User: The target is the bacterial endoribonuclease YbeY.

Target sequence: MITINVEQSVLKDEQKLPKDLIMHVQEAVNGTVPMKKDGVIEVAFVSEAHIQRLNRTHRGKDTITDVLSFEYPDQKDIIGDVAICYNQAKRQAQEGILKEVVDLLVHGILHVLGYDHEKSGQDKLMFSLQDKIVDLLL

Starting nanobody, numbered sequentially: QVQLQESGGGLVQAGGSLRLSCAASGSDFSDYPMGWYRQAPGKQREFVAISDPRGTDYAGSVKGRFTISRDNAKNTVYLQMNSLEPEDTAVYYCNVIIGHYRYWGQGTQVTVSA

Predicted structure:
């Protein structure tokens, strides 16, 4: 079972995810993903400058990206974090900013849980799980 | 195996200064983002500062008072904390990012008394 904690104080009130929606994301992930881990996933919205620095070594480029995820191999209770750039999500959104942020959030959570769409044979599984979870929410 | 060891925490009066150190071992970390986070009682761990080869970034609450620096020859990152306030009281954690993984130290306590 996972718990999702979202730090979003950097966002304006109208940009923030509602608490009910965050709880529904947590419930949908727990109900859909076959879990081998218990723990907390910390989610934060970060500036473009911050996510650009986080992205430097992960992808070998100094660019702004939409979401990054990190596993915590040396921690017990907090198992990873997800960093989301709201401004990048806003620029790329095609069906509204709320859906885009939810898509990125679910995507990031699946990465913390060990799913990787870049490995052969795993891309369909991860996107299938992501689509199933998002369909429960929106 | 990646290991991070913080030092330099302690008790200091408001307006004072401390310098935190984080010694890293297990690889060459010159090209990896390293940073500082802190956790006050009852709060989530929050970003303080990050450094990579091209520059630095800071949380707004510490900008102008805190300076992150690196000594790549020693695999060590530092946090110089000036003009400390009681609101800076927290456990300070060093971290490094390698690929998909973030590694943390055990933390060092900083206590700022009024």
């Amino acid at each position: 079972m996972i718990t999702i904690n979202v730090e979003q104080s950097v966002l304006k009130d109208e940009q923030k995810l509602p608490k009910d929606l965050i709880m529904h994301v947590q419930e949908a992930v727990n109900g859909t993903v076959p879990m081998k881990k218990d723990g907390v996933i910390e989610v934060a919205f970060v500036s473009e400058a911050h996510i650009q620095r986080l992205n430097r070594t992960h992808r070998g480029k100094d660019t702004i990206t939409d979401v990054l995820s990190f596993e915590y191999p040396d921690q017990k209770d907090i198992i990873g974090d997800v960093a989301i750039c709201y401004n990048q999500a806003k620029r790329q959104a095609q069906e509204g900013i709320l859906k885009e942020v939810v898509d990125l959030l679910v995507h990031g959570i699946l990465h913390v849980l060990g799913y990787d769409h870049e490995k052969s044979g795993q891309d369909k599984l991860m996107f299938s799980l992501q689509d199933k979870i998002v369909d429960l929410l929106l | 195996q990646v290991q991070l060891q913080e030092s330099g925490g302690g008790l200091v009066q408001a307006g004072g200064s401390l310098r935190l150190s984080c010694a890293a071992s297990g690889s060459d970390f010159s090209d990896y983002p390293m940073g500082w986070y802190r956790q006050a009682p009852g709060k989530q761990r929050e970003f303080v500062a990050i450094s990579d080869p091209r520059g630095t970034d800071y949380a707004g609450s510490v900008k102008g008072r805190f300076t992150i620096s690196r000594d790549n020859a020693k695999n060590t990152v530092y946090l110089q904390m000036n003009s400390l306030e009681p609101e800076d009281t927290a456990v300070y954690y060093c971290n490094v990012i390698i690929g998909h993984y973030r590694y943390w130290g055990q933390g060092t306590q900083v206590t700022v008394s009024a």

Model: All structures and binding outcomes here come from computation, with no experiment behind them.

User: What comes of changing the binder's arginine 54 to lysine and arginine 102 to lysine? Arg54 pairs with target Asp62 but lies near the like-charged Arg56. Arg102 packs against target Phe70 and Tyr72, bonds backbone to backbone with Glu71 and forms a salt bridge with Asp81.

Model: Predicted affinity increases, making this variant the reference, the best design so far and the base for further substitutions. Lys102 preserves those contacts, while Lys54 only grazes target Arg56. Reduced repulsion may help, though neither substitution is isolated.

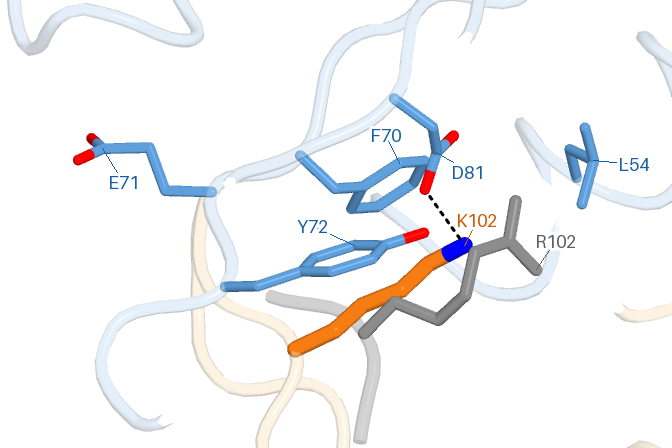
Arginine 102 to lysine near target Phe70 and Asp81, with the old side chain gray, the new orange and target residues blue. The close-ups each come from a single predicted structure, whose polar contacts are dashed; the discussion ignores those that don't recur across predictions.

User: What about isoleucine 50 to valine, glycine 99 to serine and tyrosine 101 to arginine? Ile50 brushes target Thr57, Gly99 brushes His58, and Tyr101 rests on Glu71 and Pro73.

Model: Predicted affinity decreases sharply, so the reference stays. No reliable binding arrangement emerges to explain why.

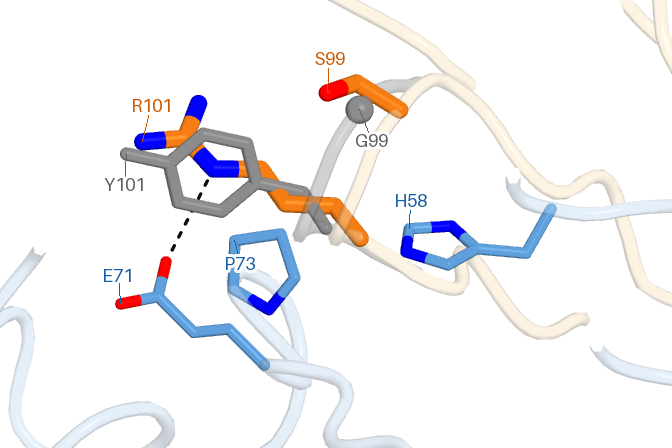
Tyrosine 101 to arginine and glycine 99 to serine, near target His58, Glu71 and Pro73.

User: And aspartate 52 to asparagine with lysine 54 to glycine? Both lightly touch target Arg56, and Asp52 also grazes Thr57.

Model: This variant is dropped because predicted affinity decreases. Asn52 and binder Gln44 gain hydrogen bonds to the target backbone at Thr57 and Asn5 respectively, while Gly54 has no lasting contact. Removing a negative charge near target Arg56 may outweigh those gains.

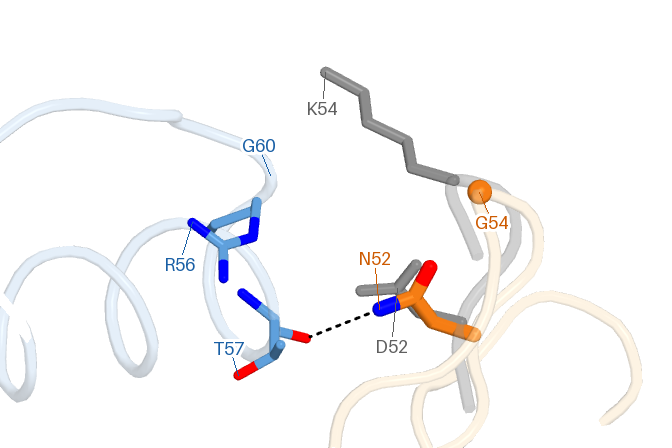
Aspartate 52 to asparagine and lysine 54 to glycine, near target Arg56 and Thr57.

User: Suppose aspartate 52 to asparagine comes with proline 33 to alanine? Pro33 sits against target Thr57.

Model: There is a large decrease in predicted affinity, and the variant cannot be placed with confidence. Asn52 recurs from the previous variant, which casts suspicion on it without proof.

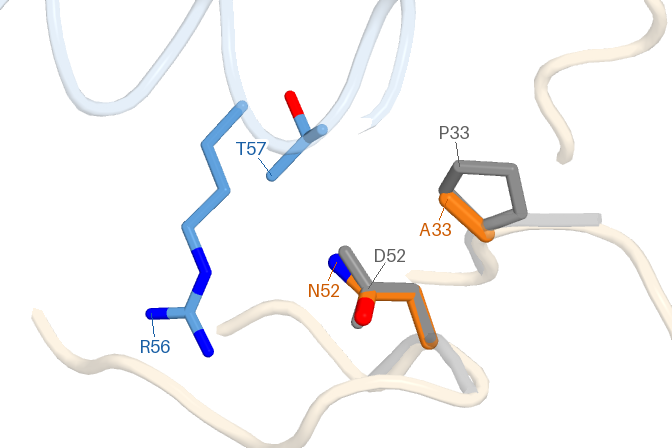
Aspartate 52 to asparagine and proline 33 to alanine, overlaid on the reference pose near target Arg56 and Thr57.

User: How do proline 33 to aspartate, lysine 54 to glycine and tyrosine 101 to arginine fare? The originals touch target Thr57, Arg56, and Glu71 with Pro73, respectively.

Model: Predicted affinity decreases steeply. Without a dependable model of the complex, the cause remains open.

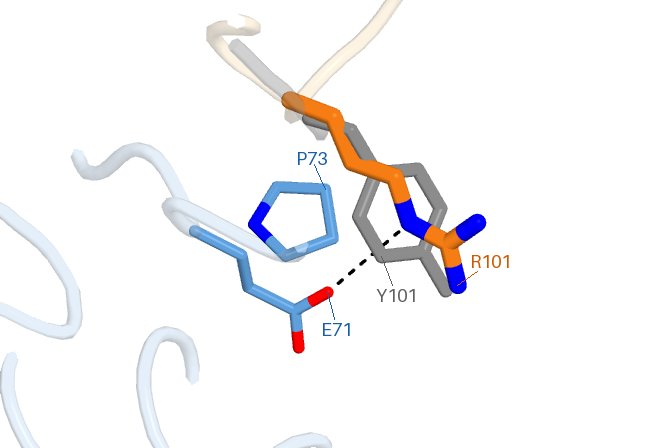
Tyrosine 101 to arginine beside target Glu71 and Pro73.

User: What of proline 33 to alanine, lysine 54 to glycine and histidine 100 to lysine? His100, in CDR3, shares a backbone hydrogen bond with target Glu71.

Model: Predicted affinity increases, and all three carry forward. Lys100 keeps that bond, packs against target His58 and Glu71, and adds a salt bridge to Glu71. Ala33 still meets target Thr57, and Gly54 skims Arg53 and Asp62. Binder Asp31 and Gln44 also gain contacts. The new charge pair plausibly helps, but the credit cannot be divided.

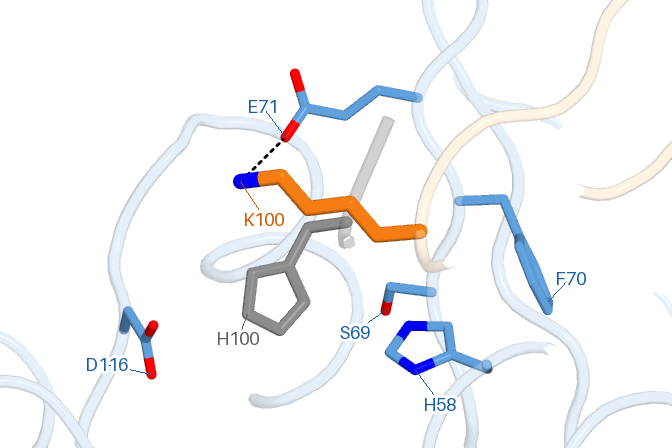
Histidine 100 to lysine near target His58, Phe70 and Glu71.

User: And glycine 99 to arginine alone? Gly99 makes faint contact with target Thr57, His58 and Phe70.

Model: With an increase in predicted affinity, this becomes the reference. Arg99 bonds backbone to backbone with target Thr57. The benefit may come from steadying CDR3 by replacing flexible glycine, since no charge pair appears.

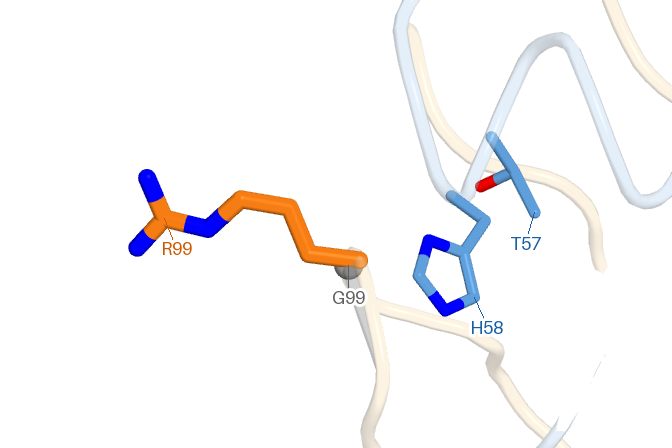
Glycine 99 to arginine beside target Thr57 and His58.

User: What does glycine 55 to proline do? This CDR2 glycine hardly reaches target Arg53.

Model: Predicted affinity decreases greatly. Pro55 grazes target Arg56, while binder Ile50 loses its packing on target Leu54, and binder Pro53 on target Arg56. Proline's rigid ring probably distorts the loop.

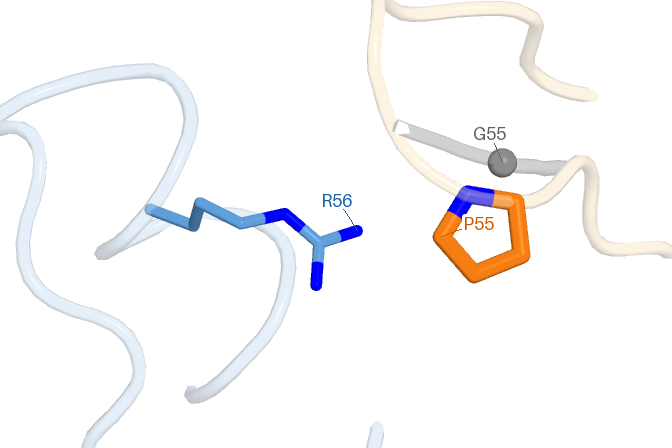
Glycine 55 to proline near target Arg56, with the old binder overlaid on the new pose.

User: How about proline 53 to valine with aspartate 57 to serine? Pro53 leans on target Arg56, while Asp57 hydrogen-bonds to Ser47 and packs against Ala49 and His50.

Model: The result is a large decrease in predicted affinity. Val53 makes no steady contact, and Ser57 meets target Arg53 instead. Binder Gly55 and Thr56 gain bonds to that arginine, but in CDR1, Asp31 and Ala33 lose theirs to target Arg56 and Thr57. CDR2 may be settling differently at CDR1's expense.

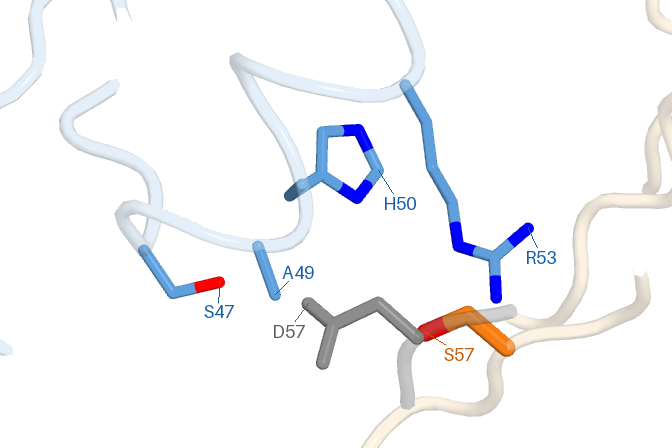
Aspartate 57 to serine near target Ser47, Ala49, His50 and Arg53.

User: What happens with tyrosine 32 to arginine, tyrosine 101 to phenylalanine and lysine 102 to tyrosine? Tyr32 skims target Thr57, Tyr101 lies on Glu71 and Pro73, and Lys102 pairs with Asp81 beside Phe70 and Tyr72.

Model: Predicted affinity decreases substantially. Arg32 finds no stable partner, Phe101 packs as before, and Tyr102 keeps the aromatic contacts but loses target Asp81. That missing salt bridge is one possible cause among the three changes.

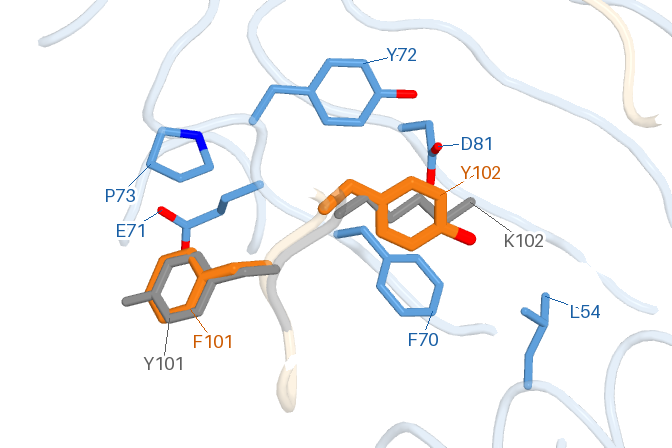
Lysine 102 to tyrosine and tyrosine 101 to phenylalanine, near target Phe70, Pro73 and Asp81.

User: And aspartate 52 to tyrosine? In the current reference, Asp52 forms salt bridges with target Arg53 and Arg56.

Model: A steep decrease in predicted affinity follows. Tyr52 packs against and hydrogen-bonds to target Arg56, but both salt bridges vanish, as do the bonds from binder Asp31 and Ala33. These arginines appear to favor a small acidic partner.

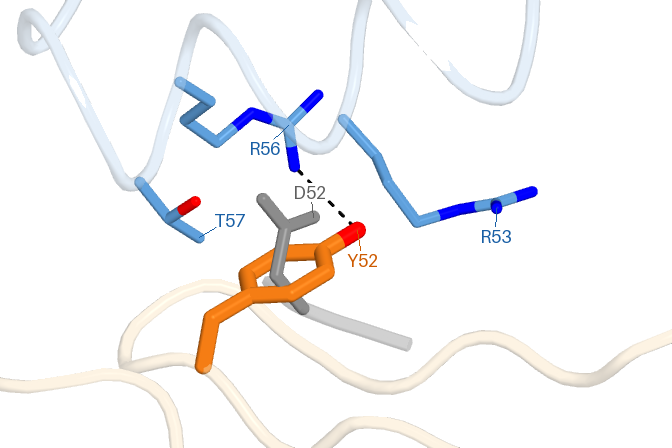
Aspartate 52 to tyrosine beside target Arg53, Arg56 and Thr57.

User: What about aspartate 52 to asparagine, arginine 99 to glycine and lysine 100 to histidine? Asp52 holds those two target arginines, Arg99 bonds to Thr57, and Lys100 pairs with Glu71.

Model: Predicted affinity decreases heavily, and no trustworthy arrangement is found. Removing the charges behind three salt bridges while undoing the gain at binder position 99 is a likely explanation.

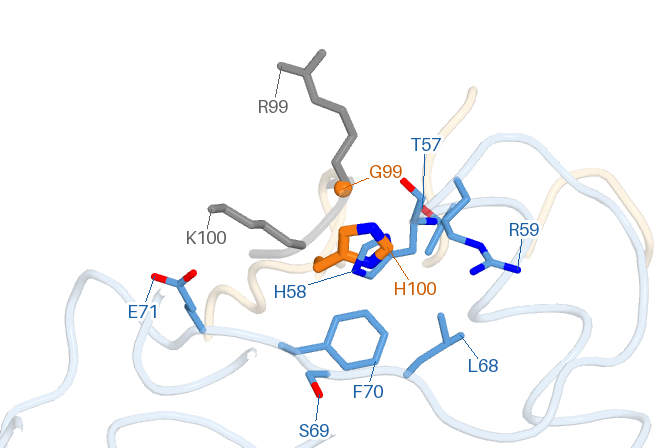
Lysine 100 to histidine and arginine 99 to glycine, overlaid on the reference pose near target Thr57, His58 and Glu71.

User: What does tyrosine 101 to arginine do by itself? The ring covers target Glu71 and Pro73.

Model: Predicted affinity is essentially unchanged, so the reference keeps Tyr101. Arg101 still packs on target Pro73 and forms a salt bridge with Glu71, perhaps offsetting the lost ring. This suggests the earlier Arg101 variants suffer from their other substitutions, although their reference differs.

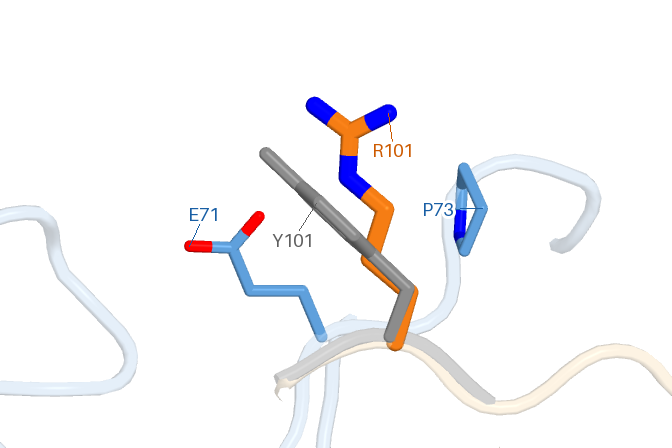
Tyrosine 101 to arginine next to target Glu71 and Pro73.

User: How do isoleucine 50 to arginine and threonine 56 to glutamate fare? Ile50 nestles against target His50, Arg53 and Leu54, while Thr56 just reaches Arg53.

Model: Predicted affinity decreases sharply, with no credible placement on the target. Arg50 may bring a bulky positive group into a snug site beside target Arg53, though Glu56 could contribute too.

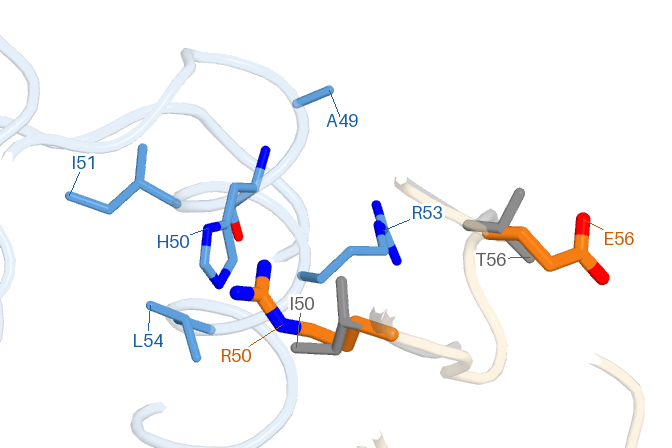
Isoleucine 50 to arginine and threonine 56 to glutamate, overlaid on the reference pose near target His50, Arg53 and Leu54.

User: And glycine 55 to proline, aspartate 57 to tyrosine and lysine 102 to glutamine? Gly55 brushes target Arg53, Asp57 contacts Ser47, Ala49 and His50, and Lys102 pairs with Asp81.

Model: The decrease in predicted affinity is large. Pro55 and Tyr57 both engage target Arg53, but Gln102 offers Asp81 only a hydrogen bond, and binder Asp31 and Ala33 lose their bonds. Pro55 is costly alone, so it may explain much of this.

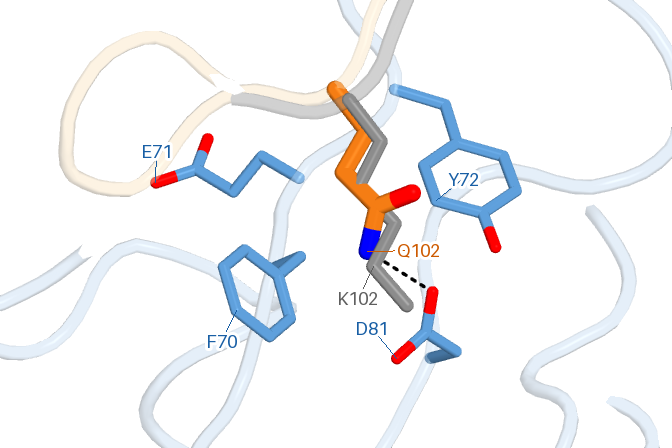
Lysine 102 to glutamine near target Phe70, Tyr72 and Asp81.

User: What of aspartate 52 to phenylalanine with proline 53 to alanine? Asp52 bridges target Arg53 and Arg56, and Pro53 rests against Arg56.

Model: Predicted affinity decreases greatly. Neither new residue holds a contact, the binder shifts, and its Asp31 and Ala33 bonds disappear. The lost acid again seems a likely contributor.

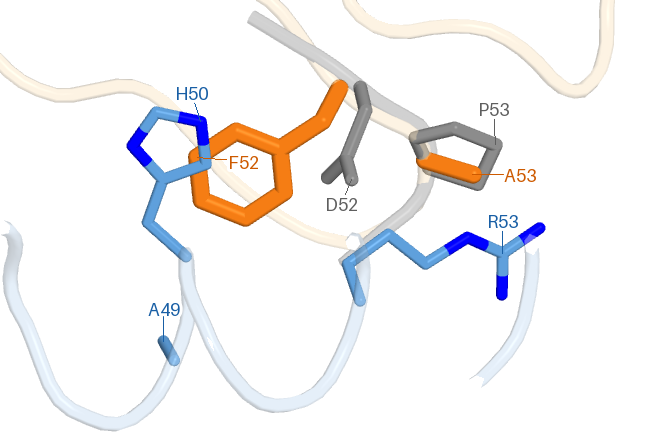
Aspartate 52 to phenylalanine and proline 53 to alanine near target His50 and Arg53, with the old binder overlaid on the new pose.

User: And tyrosine 103 to aspartate? Tyr103 lies against target Pro73.

Model: This brings a large decrease in predicted affinity and leaves the binding arrangement uncertain. Aspartate probably cannot replace the ring's packing, and nearby target Asp74 may repel it.

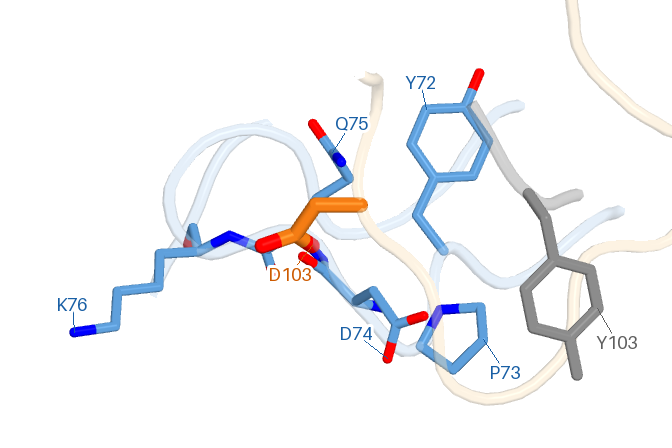
Tyrosine 103 to aspartate, overlaid on the reference pose near target Pro73 and Asp74.

User: Which design is best overall, and what does this target want?

Model: The best carries Ala33, Gly54, Arg99, Lys100 and Lys102, with a confidently modelled interface and a large increase in predicted affinity over the start.

Its sequence: QVQLQESGGGLVQAGGSLRLSCAASGSDFSDYAMGWYRQAPGKQREFVAISDPGGTDYAGSVKGRFTISRDNAKNTVYLQMNSLEPEDTAVYYCNVIIRKYKYWGQGTQVTVSA

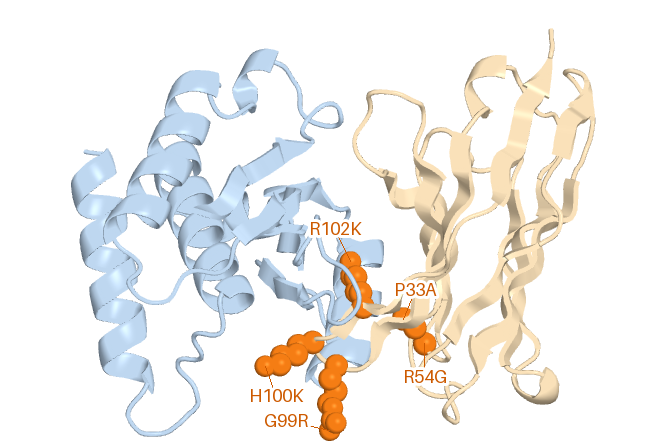
The final complex, with the target pale blue, the binder pale orange and side chains that differ from the start as orange spheres.

The predictions favor complementary charges on two patches. Target Arg53 and Arg56 suit the binder's acidic Asp52, supported by Asp31 at Arg56. Target Glu71 and Asp81 suit positive side chains at binder positions 100 and 102, whose backbones also bond to Glu71, and arginine is preferred over glycine at 99.

Around these, the modelled interface rests on hydrophobic Ile50 against target His50 and Leu54, Tyr103 against target Pro73, and Trp104 against target Tyr72, while binder position 101 accepts tyrosine or arginine. The predictions argue against neutralizing Asp52, placing proline at 55 or putting an acid at 103, and, less conclusively, against replacing Ile50, Pro53 or Asp57 or removing the charge at 102.